Substitutions in a nanobody designed against glutathione-specific gamma-glutamylcyclotransferase

The target, an alphaproteobacterial glutathione-specific gamma-glutamylcyclotransferase: MASHTRRDDLWVFGYGSLMWRPDFPHLERQFGVVHGFHRAFCVYSHVHRGTRARPGLVLGLDIGGSCKGVAYRVRAADAENVVEYLIQREMVTRVYTPRWVTVRLGDRTVRAHTYTAAHNHVQYAGKLTPEQAADCIRNNNGRSGNNSEYLRNTVTHFEELGIDTAPLLHLERLVAGGNRDL

The starting nanobody, numbered sequentially rather than by an antibody scheme: QVQLVESGGGSVQAGGSLRLSCAASGSTSSLQLMGWFRQAPGKEREGVAALITGIEYTYYADSVKGRFTVSLDNAKNTVYLQMNSLKPEDTALYYCAASDRLVSTKLRPENFDYWGQGTQVTVSA

The two are predicted to dock like this:
């Protein structure tokens, strides 16, 4: 029963699939808020949810606003393996950049490791309208499946976590058939 | 293109300290990893310590944890290796290494694109 010091423990902030599927050991898990960044479909997917000719869209953390997500405290002894795991998971296309963000955990704050969209990367989609995002997602497939399935899975998990789904439900309605009436 | 120039090597008695410096020049704003490797005569080049430049996350070989510290001065594009409690087995040619790719935090030579010429560290018993 050796004690460990919290000084070197690693905090990780998840805003997408890390919130329901961290796949790494952690000592704490709780909701937190990042100010100055928001979650958006702002990253083109050239392989997993679309193609280079017709890219799909996936989640990123973009500058501005705020984001409710999950903060994980990782034991210092596990931090190297967890950082290696996260790099293998998140840095495949290099559109994400590792960053420290300040996360509010109720009445305290921590500095957490996360991955934000790199604005100078060709896969950064910028600030799309919901209609533009829906056009990218609709009827789009990649190595990991349908882009609309990615969106559906995200909505389902947000519902289970109690995170506001209204913007994603709106996007999902546009994708589903939307307003393409004659 | 990036050039790396090491300095600070020398001879020291066991238990002593040295600080290595590596100045980077050229297209340094694209660098994502900087670190140190070493090679003793007759041995393979092995990783010592490195960091992710944007967040200064540091990582180390087990043999040097607690004794060596890697750090970065962003203003000077210079990475340092502070070596304390030196042992004769730390004797080696020390290389600065850097990469503009972040593909792994494993201390493997193939993860690094740019290399310095090396600086000798000799630790006598």
């Amino acid at each position: 029963m050796a004690s460990h010091t919290r000084r070197d423990d690693l905090w990780v902030f998840g805003y997408g699939s890390l919130m329901w599927r961290p796949d790494f050991p952690h000592l704490e898990r709780q909701f937190g808020v990042v100010h100055g960044f928001h979650r958006a479909f702002c990253v083109y997917s050239h392989v997993h949810r679309g193609t280079r000719a017709r890219p799909g869209l996936v989640l990123g953390l973009d500058i501005g606003g705020s984001c409710k997500g999950v903060a994980y405290r990782v034991r210092a002894a596990d931090a190297e393996n967890v950082v290696e795991y996260l790099i293998q998971r998140e840095m495949v296309t290099r559109v994400y950049t590792p960053r420290w963000v300040t996360v509010r955990l109720g009445d305290r704050t921590v500095r957490a490791h996360t991955y934000t969209a790199a604005h100078n990367h060709v896969q950064y989609a910028g600030k799309l309208t919901p209609e533009q995002a829906a056009d990218c997602i609709r009827n789009n497939n990649g190595r990991s499946g349908n882009n609309s399935e990615y969106l559906r899975n995200t909505v389902t998990h947000f519902e289970e976590l109690g995170i506001d789904t209204a913007p994603l439900l709106h996007l999902e309605r546009l994708v589903a058939g939307g307003n393409r009436d004659l | 293109q990036v050039q790396l120039v090491e300095s600070g090597g020398g001879s020291v008695q066991a238990g002593g300290s040295l600080r290595l410096s590596c100045a980077a020049s050229g297209s340094t704003s694209s660098l994502q990893l900087m670190g140190w490797f070493r090679q003793a005569p007759g041995k393979e080049r092995e990783g010592v310590a490195a960091l992710i430049t944007g967040i200064e996350y540091t990582y180390y070989a087990d043999s040097v944890k607690g004794r060596f510290t890697v750090s970065l001065d962003n203003a000077k594009n210079t990475v340092y290796l502070q070596m304390n409690s030196l042992k004769p087995e730390d004797t080696a040619l020390y290389y600065c290494a850097a990469s503009d790719r972040l593909v792994s935090t494993k201390l493997r030579p193939e993860n690094f694109d740019y290399w310095g010429q090396g600086t000798q560290v000799t630790v006598s018993a």

All structures and binding changes described here were predicted by a computational model, not measured.

1. The first variant put tryptophan in place of Tyr59, a CDR2 residue that lay against the target's Glu80. The modelled interface deteriorated, and the starting design remained the parent sequence. The model could not place the variant on the target with confidence. The larger indole ring may have fitted poorly beside Glu80.

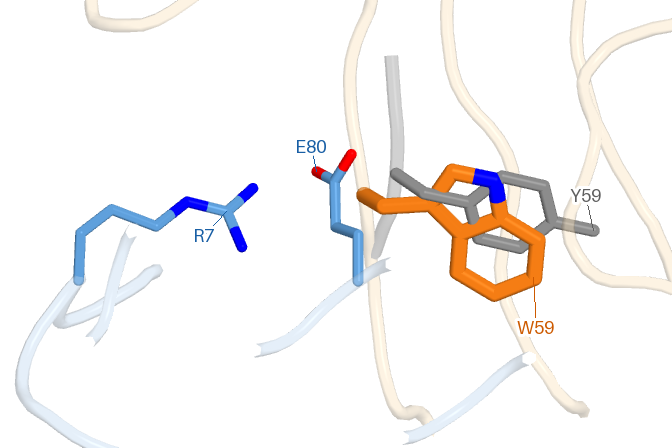
Tryptophan (orange) in place of the binder's Tyr59 (gray), with target residues Arg7 and Glu80 (blue). Each close-up shows one of several predicted models, with close polar atoms joined by dashes; the description keeps to bonds found in a majority of the models.

2. Glutamine went in place of Gly54 in CDR2, which had made no consistent contact with the target. This variant came out far ahead in the prediction and became the parent sequence. Gln54 only brushed Thr97 and Pro98 on a target strand, which hardly explains so large a gain. Replacing a flexible glycine may also have steadied the loop.

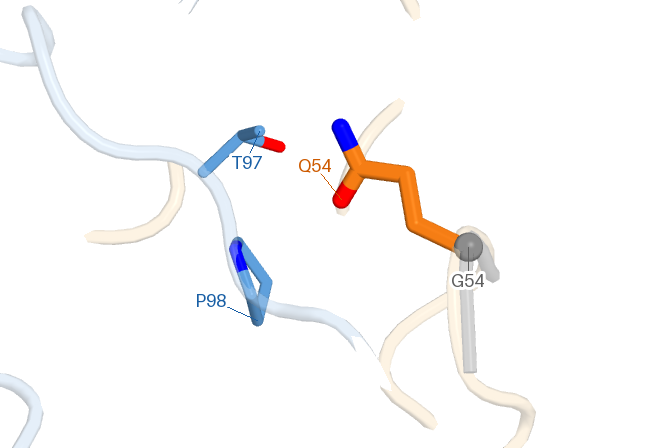
Glutamine in place of the binder's Gly54, with target residues Thr97 and Pro98.

3. Tryptophan was tried in place of Ile55 in CDR2, which rested on the target's Pro98, Arg99 and Trp100 and hydrogen-bonded to Trp100 through its backbone. The calculation disfavored the substitution, and it was dropped. Trp55 reached the target's Val83 and His113 and bonded to the backbone of Arg99 and Thr114, but left Trp100. The nanobody shifted, gaining contacts through its Gln32 and Tyr57 while its Lys106 came away from the target's Glu84. The ring was probably too bulky for the original arrangement.

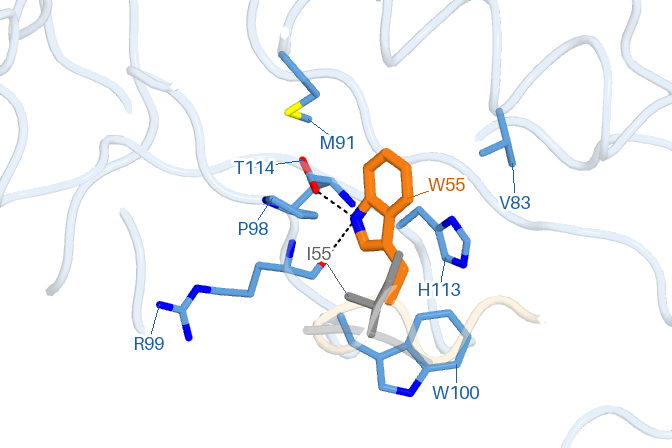
Tryptophan in place of the binder's Ile55, with target residues including Val83, Pro98, Arg99, Trp100 and His113.

4. Leucine took the place of Ile52, a CDR2 residue in light contact with the target's Val83, Ile87 and Pro98. The variant was much less likely to bind, by the model, so isoleucine stayed. Leu52 still grazed Val83 and Ile87 but no longer Pro98. That small loss scarcely accounts for the result; isoleucine's branch near the backbone may have helped shape the loop.

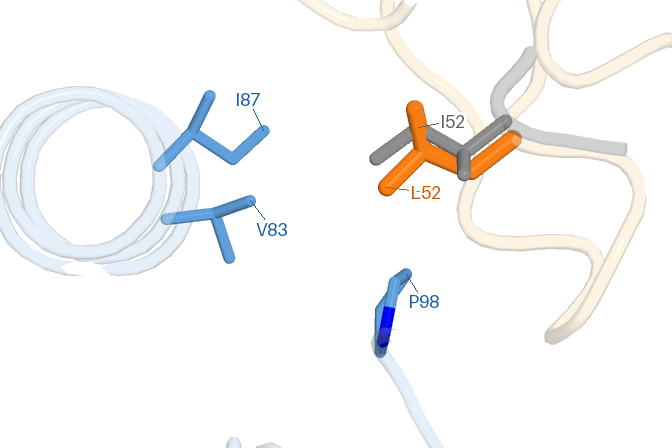
Leucine in place of the binder's Ile52, with target residues Val83, Ile87 and Pro98.

5. In CDR3, proline was put in place of Arg101, which just reached Arg94 in a target loop. This was predicted to weaken binding greatly and was not kept. Pro101 sat closer against Arg94, but the binder's Leu102 lost the target's Pro98, and its framework Lys65 lost a salt bridge to the target's Glu80. Proline restricts the backbone, so it may have distorted CDR3 and disturbed the wider fit.

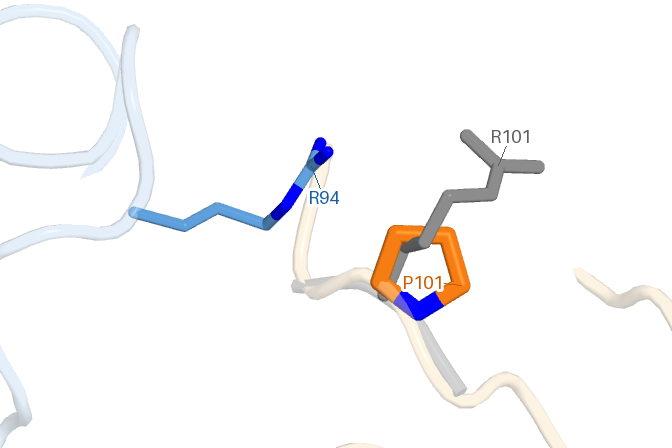
Proline in place of the binder's Arg101, with target residue Arg94.

6. This variant had isoleucine in place of Tyr57 in CDR2, with threonine in place of Leu102 and glutamate in place of Ser104 in CDR3. On the target, Tyr57 had touched Val83, Leu102 had nestled among Ile87, Met91 and Pro98, and Ser104 had hydrogen-bonded to Glu84. The set fell far behind in the prediction and was discarded. No reliable bound arrangement emerged. Lost hydrophobic contact and repulsion from Glu84 were both plausible causes, but the substitutions could not be judged separately.

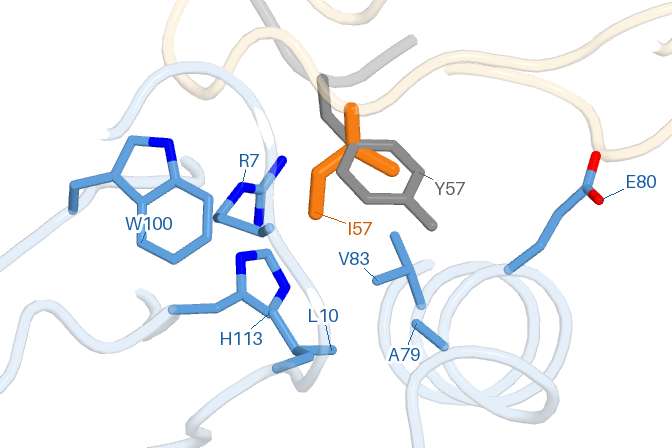
Isoleucine in place of the binder's Tyr57, with target residues including Ala79, Glu80, Val83 and Trp100.

7. Methionine in place of Ile55 was combined with asparagine in place of Ser104 and serine in place of Thr105. Ile55 had covered the target strand from Pro98 to Trp100, while the two CDR3 residues had hydrogen-bonded to the target's helical Glu84. The calculation strongly disfavored the combination, leaving the parent sequence unchanged. The variant's position on the target was uncertain. Each substitution was chemically modest, but altering the strand and helix contacts together may have been too much.

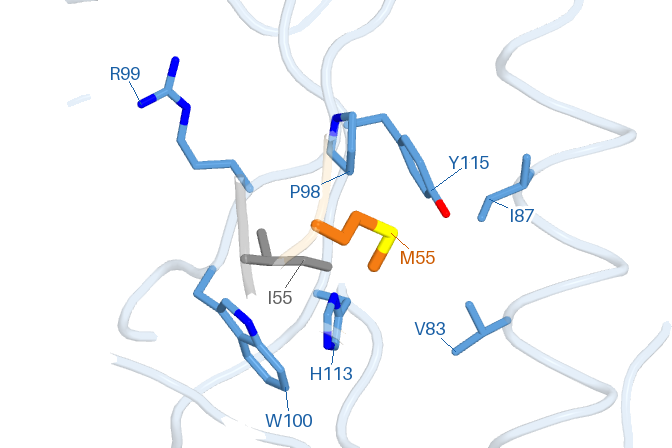
Methionine in place of the binder's Ile55, with target residues including Pro98, Arg99 and Trp100.

8. Arginine was placed at Lys106, a CDR3 residue lying against the target's Glu84. The prediction was essentially unchanged, and lysine was retained. Arg106 made the same contact, while the binder's Arg101 came close to the like-charged Arg94 of the target. Either long, positive side chain seemed to suit the acidic neighbor.

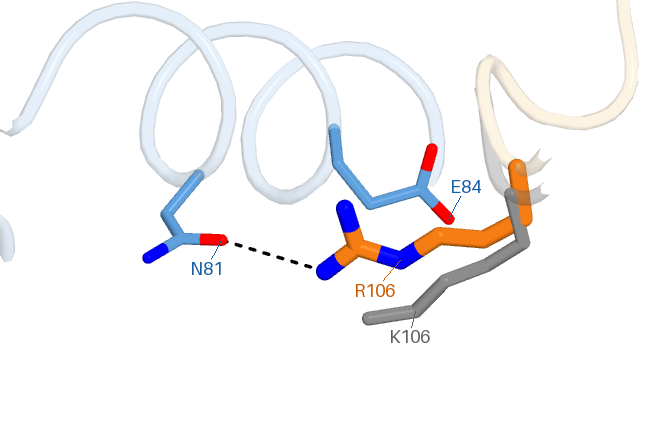
Arginine in place of the binder's Lys106, with target residues Asn81 and Glu84.

9. Arginine went in place of Tyr59, which in this parent sequence only skimmed the target's Glu80. The variant was about as likely to bind as before, by the model, and was not adopted. Arg59 lay against Glu80 and formed a salt bridge with it. The cost of taking charged groups out of water may have offset that attraction, particularly as the binder's Lys65 already paired with Glu80.

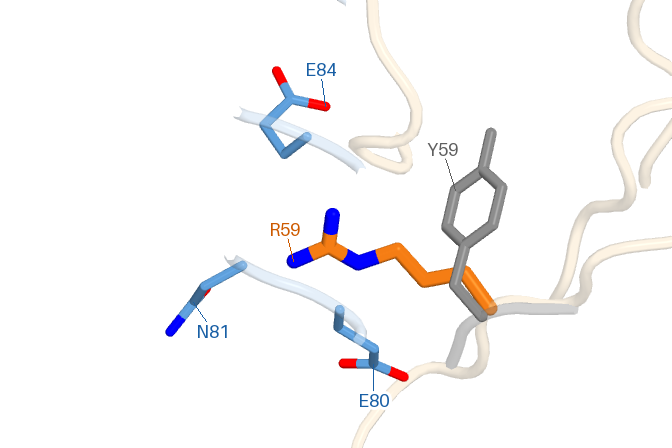
Arginine in place of the binder's Tyr59, with target residues Glu80, Asn81 and Glu84.

10. Tryptophan was introduced in place of Arg101, the CDR3 residue in slight contact with the target's Arg94. The variant came out behind in the prediction and was set aside. Trp101 made fuller contact with Arg94, and aromatic rings often pair well with arginine, so the contacts did not explain the decline. As with proline, closer contact here brought no predicted benefit.

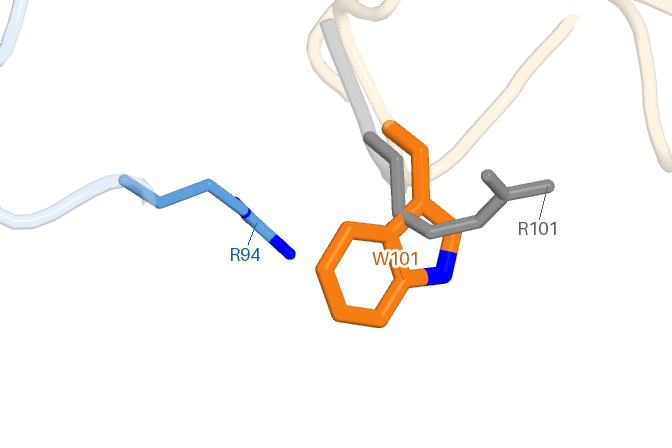
Tryptophan in place of the binder's Arg101, with target residue Arg94.

11. Leucine took the place of Lys106, which ran alongside the target's Glu84. The modelled interface deteriorated sharply, so lysine stayed. The model found no dependable placement for this variant. Since arginine had been tolerated, the position probably needed a positive charge, or at least a long side chain with a polar tip, near the acidic helix.

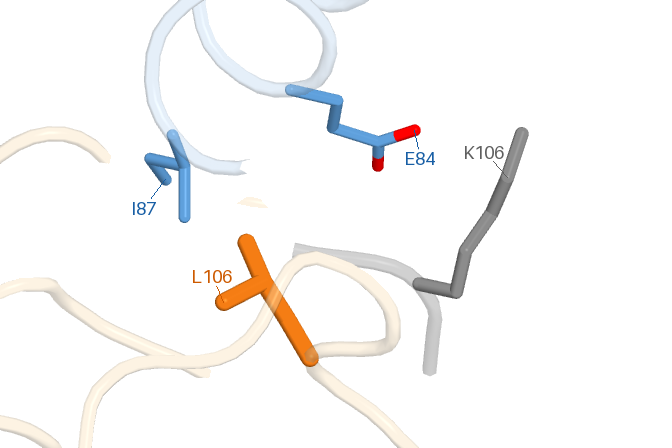
Leucine in place of the binder's Lys106, with target residues Glu84 and Ile87.

12. Threonine was tried in place of Tyr57, whose ring leaned on the target's Val83. The substitution was predicted to weaken binding and was not carried forward. Thr57 missed Val83 and only grazed the target's Trp100, and the salt bridge from the binder's Lys65 to the target's Glu80 disappeared. Threonine was probably too short to cover the helix as the ring had.

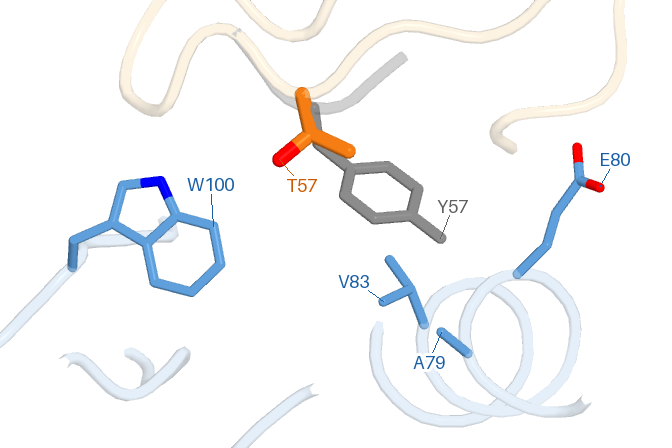
Threonine in place of the binder's Tyr57, with target residues Ala79, Glu80, Val83 and Trp100.

13. Threonine went in place of Ile55, which sat on the target's Pro98, Arg99 and Trp100. By the model, this variant was far less likely to bind, and isoleucine was kept. Thr55 preserved the same partners and the backbone hydrogen bond to Trp100, so no lost contact explained the result. Threonine is branched like isoleucine but smaller and polar, and it probably buried less hydrophobic surface.

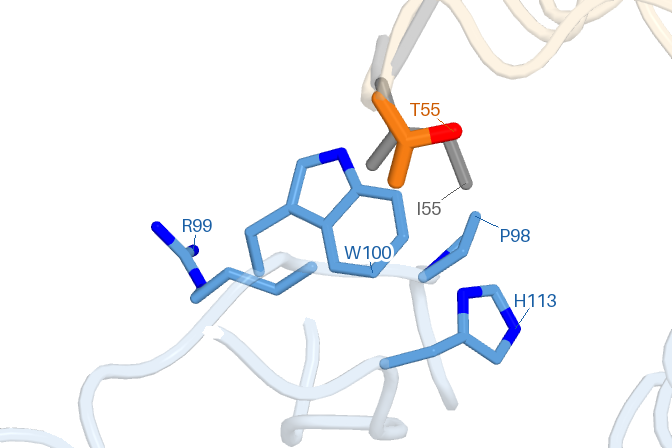
Threonine in place of the binder's Ile55, with target residues Pro98, Arg99, Trp100 and His113.

14. Glycine was put in place of Thr58, a CDR2 residue with no lasting target contact. The calculation favored this variant, which became the parent sequence. Gly58 came only lightly against the target's Glu80, too little to explain the gain. Removing the side chain may have let the neighboring backbone settle closer to the helix.

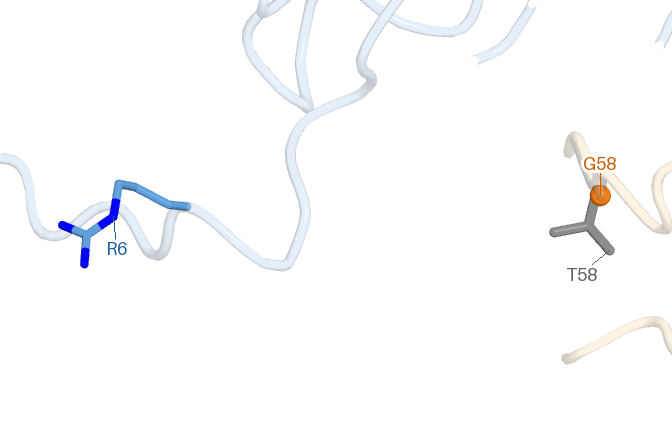
Glycine in place of the binder's Thr58, with target residue Arg6.

15. On the parent sequence carrying Gly58, tryptophan was placed at Ile55, which still held the target's Pro98, Arg99 and Trp100. The variant finished far behind in the prediction and was dropped. Trp55 kept the backbone bond to Trp100 and spread to the target's Val83, His113, Thr114 and Tyr115, while the binder's Gln54 and Tyr57 also gained contacts. However, the binder's Tyr59 and Tyr60 lost the target's Glu80, and its Lys106 lost Glu84. Extra contact on the strands apparently came at the expense of the helix.

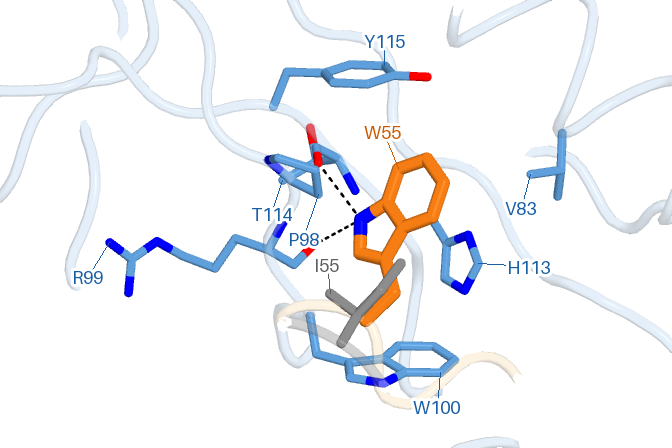
Tryptophan in place of the binder's Ile55, with target residues including Pro98, Trp100, His113 and Tyr115.

16. In CDR1, glutamate took the place of Gln32, which had faintly touched the target's Met91. This was predicted to strengthen binding, and the variant became the parent sequence. Glu32 formed a salt bridge with the target's Arg94, and the binder's Tyr57 gained contact with the target's Trp100. The likely benefit was a complementary charge for Arg94 with almost no change in side-chain size.

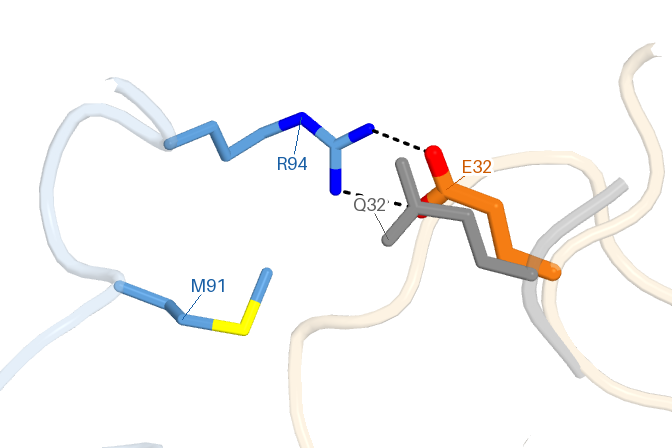
Glutamate in place of the binder's Gln32, with target residues Met91 and Arg94.

17. Glutamate alone went in place of Ser104, the CDR3 residue hydrogen-bonded to the target's Glu84. The calculation heavily disfavored it, so serine remained. Glu104 lost the bond and brought its negative charge close to Glu84, and the binder's Tyr57 slipped off the target's Trp100. Repulsion probably contributed here, and may also have done so in variant 6.

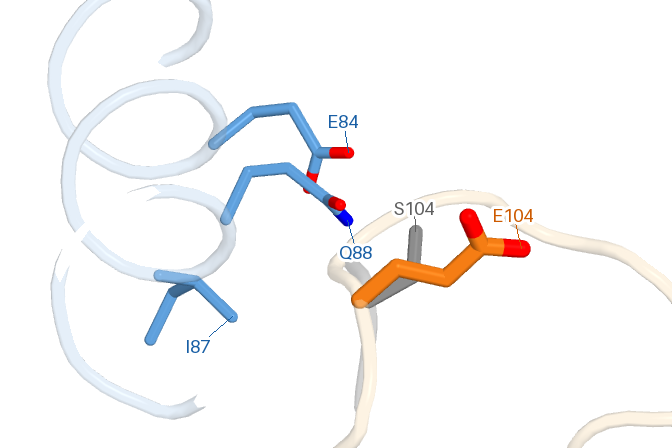
Glutamate in place of the binder's Ser104, with target residues Glu84, Ile87 and Gln88.

18. This variant combined phenylalanine in place of Tyr57, methionine in place of Leu102 and isoleucine in place of Thr105. On the target, Tyr57 had touched Val83 and Trp100, Leu102 had touched Ile87, Met91 and Pro98, and Thr105 had bonded to Glu84 through side chain and backbone. The modelled interface improved, and all three were kept. Phe57 lay along the target's Ala79, Glu80 and Val83. Met102 gave up Pro98 but retained the other contacts, including a backbone bond to Arg94. Ile105 kept the backbone bond to Glu84 and covered Glu80, Val83, Glu84 and Ile87. The binder's Gln54 also gained a hydrogen bond to the backbone of the target's Pro98. Better hydrophobic coverage of the helix may explain the gain, though no single substitution could be credited.

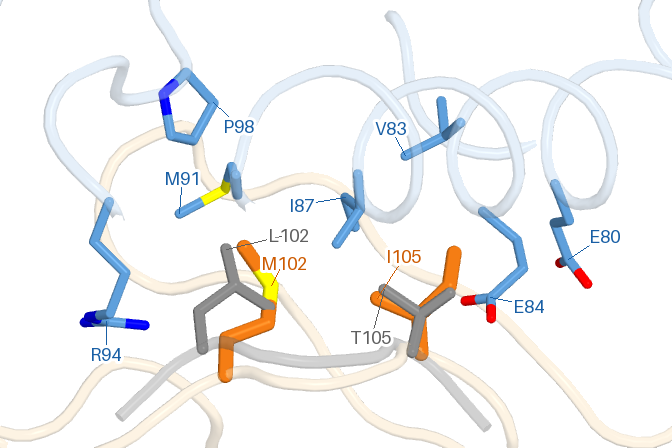
Methionine and isoleucine in place of the binder's Leu102 and Thr105, with target residues including Val83, Glu84, Ile87 and Met91.

Variant 18 was the best design overall, far ahead of the start in the prediction and with a confidently modelled interface. It carried Glu32, Gln54, Phe57, Gly58, Met102 and Ile105.

Its sequence: QVQLVESGGGSVQAGGSLRLSCAASGSTSSLELMGWFRQAPGKEREGVAALITQIEFGYYADSVKGRFTVSLDNAKNTVYLQMNSLKPEDTALYYCAASDRMVSIKLRPENFDYWGQGTQVTVSA

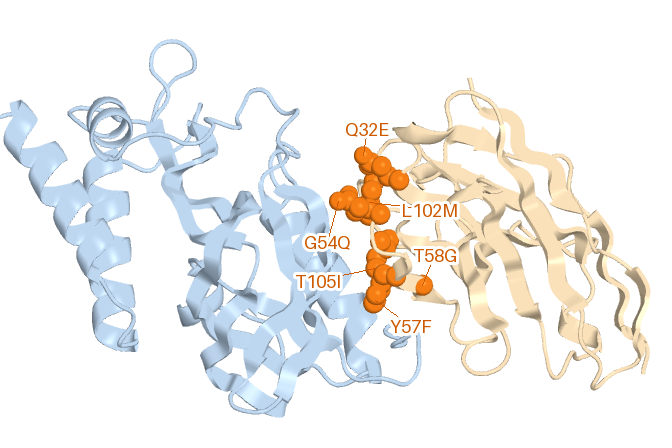
The final complex, with the target pale blue, the binder pale orange and side chains that differ from the start as orange spheres.

The predictions favored a binder that held the target's helix from Ala79 to Gln88, its strand from Thr97 to Trp100, and the loop between them. On the strand, they favored isoleucine at binder position 55, with its backbone bond to Trp100, and glutamine at 54. Nearby, isoleucine at 52 and glycine at 58 were preferred despite little direct contact.

Along the target's Val83, Ile87 and Met91, the favored combination was an aromatic ring at binder position 57 and hydrophobic side chains at 102 and 105. The target's acidic residues suited hydrogen-bond donors and positive charges: Glu80 met the binder's Tyr59, Tyr60 backbone and Lys65, while Glu84 suited serine at 104 and lysine or arginine at 106. The target's Arg94 favored glutamate at binder position 32.

The predictions argued against tryptophan at binder positions 55, 59 and 101, proline at 101, threonine at 55 or 57, leucine at 52 or 106, and a negative charge facing the target's Glu84. They did not favor added contact that cost the binder its hold on the helix.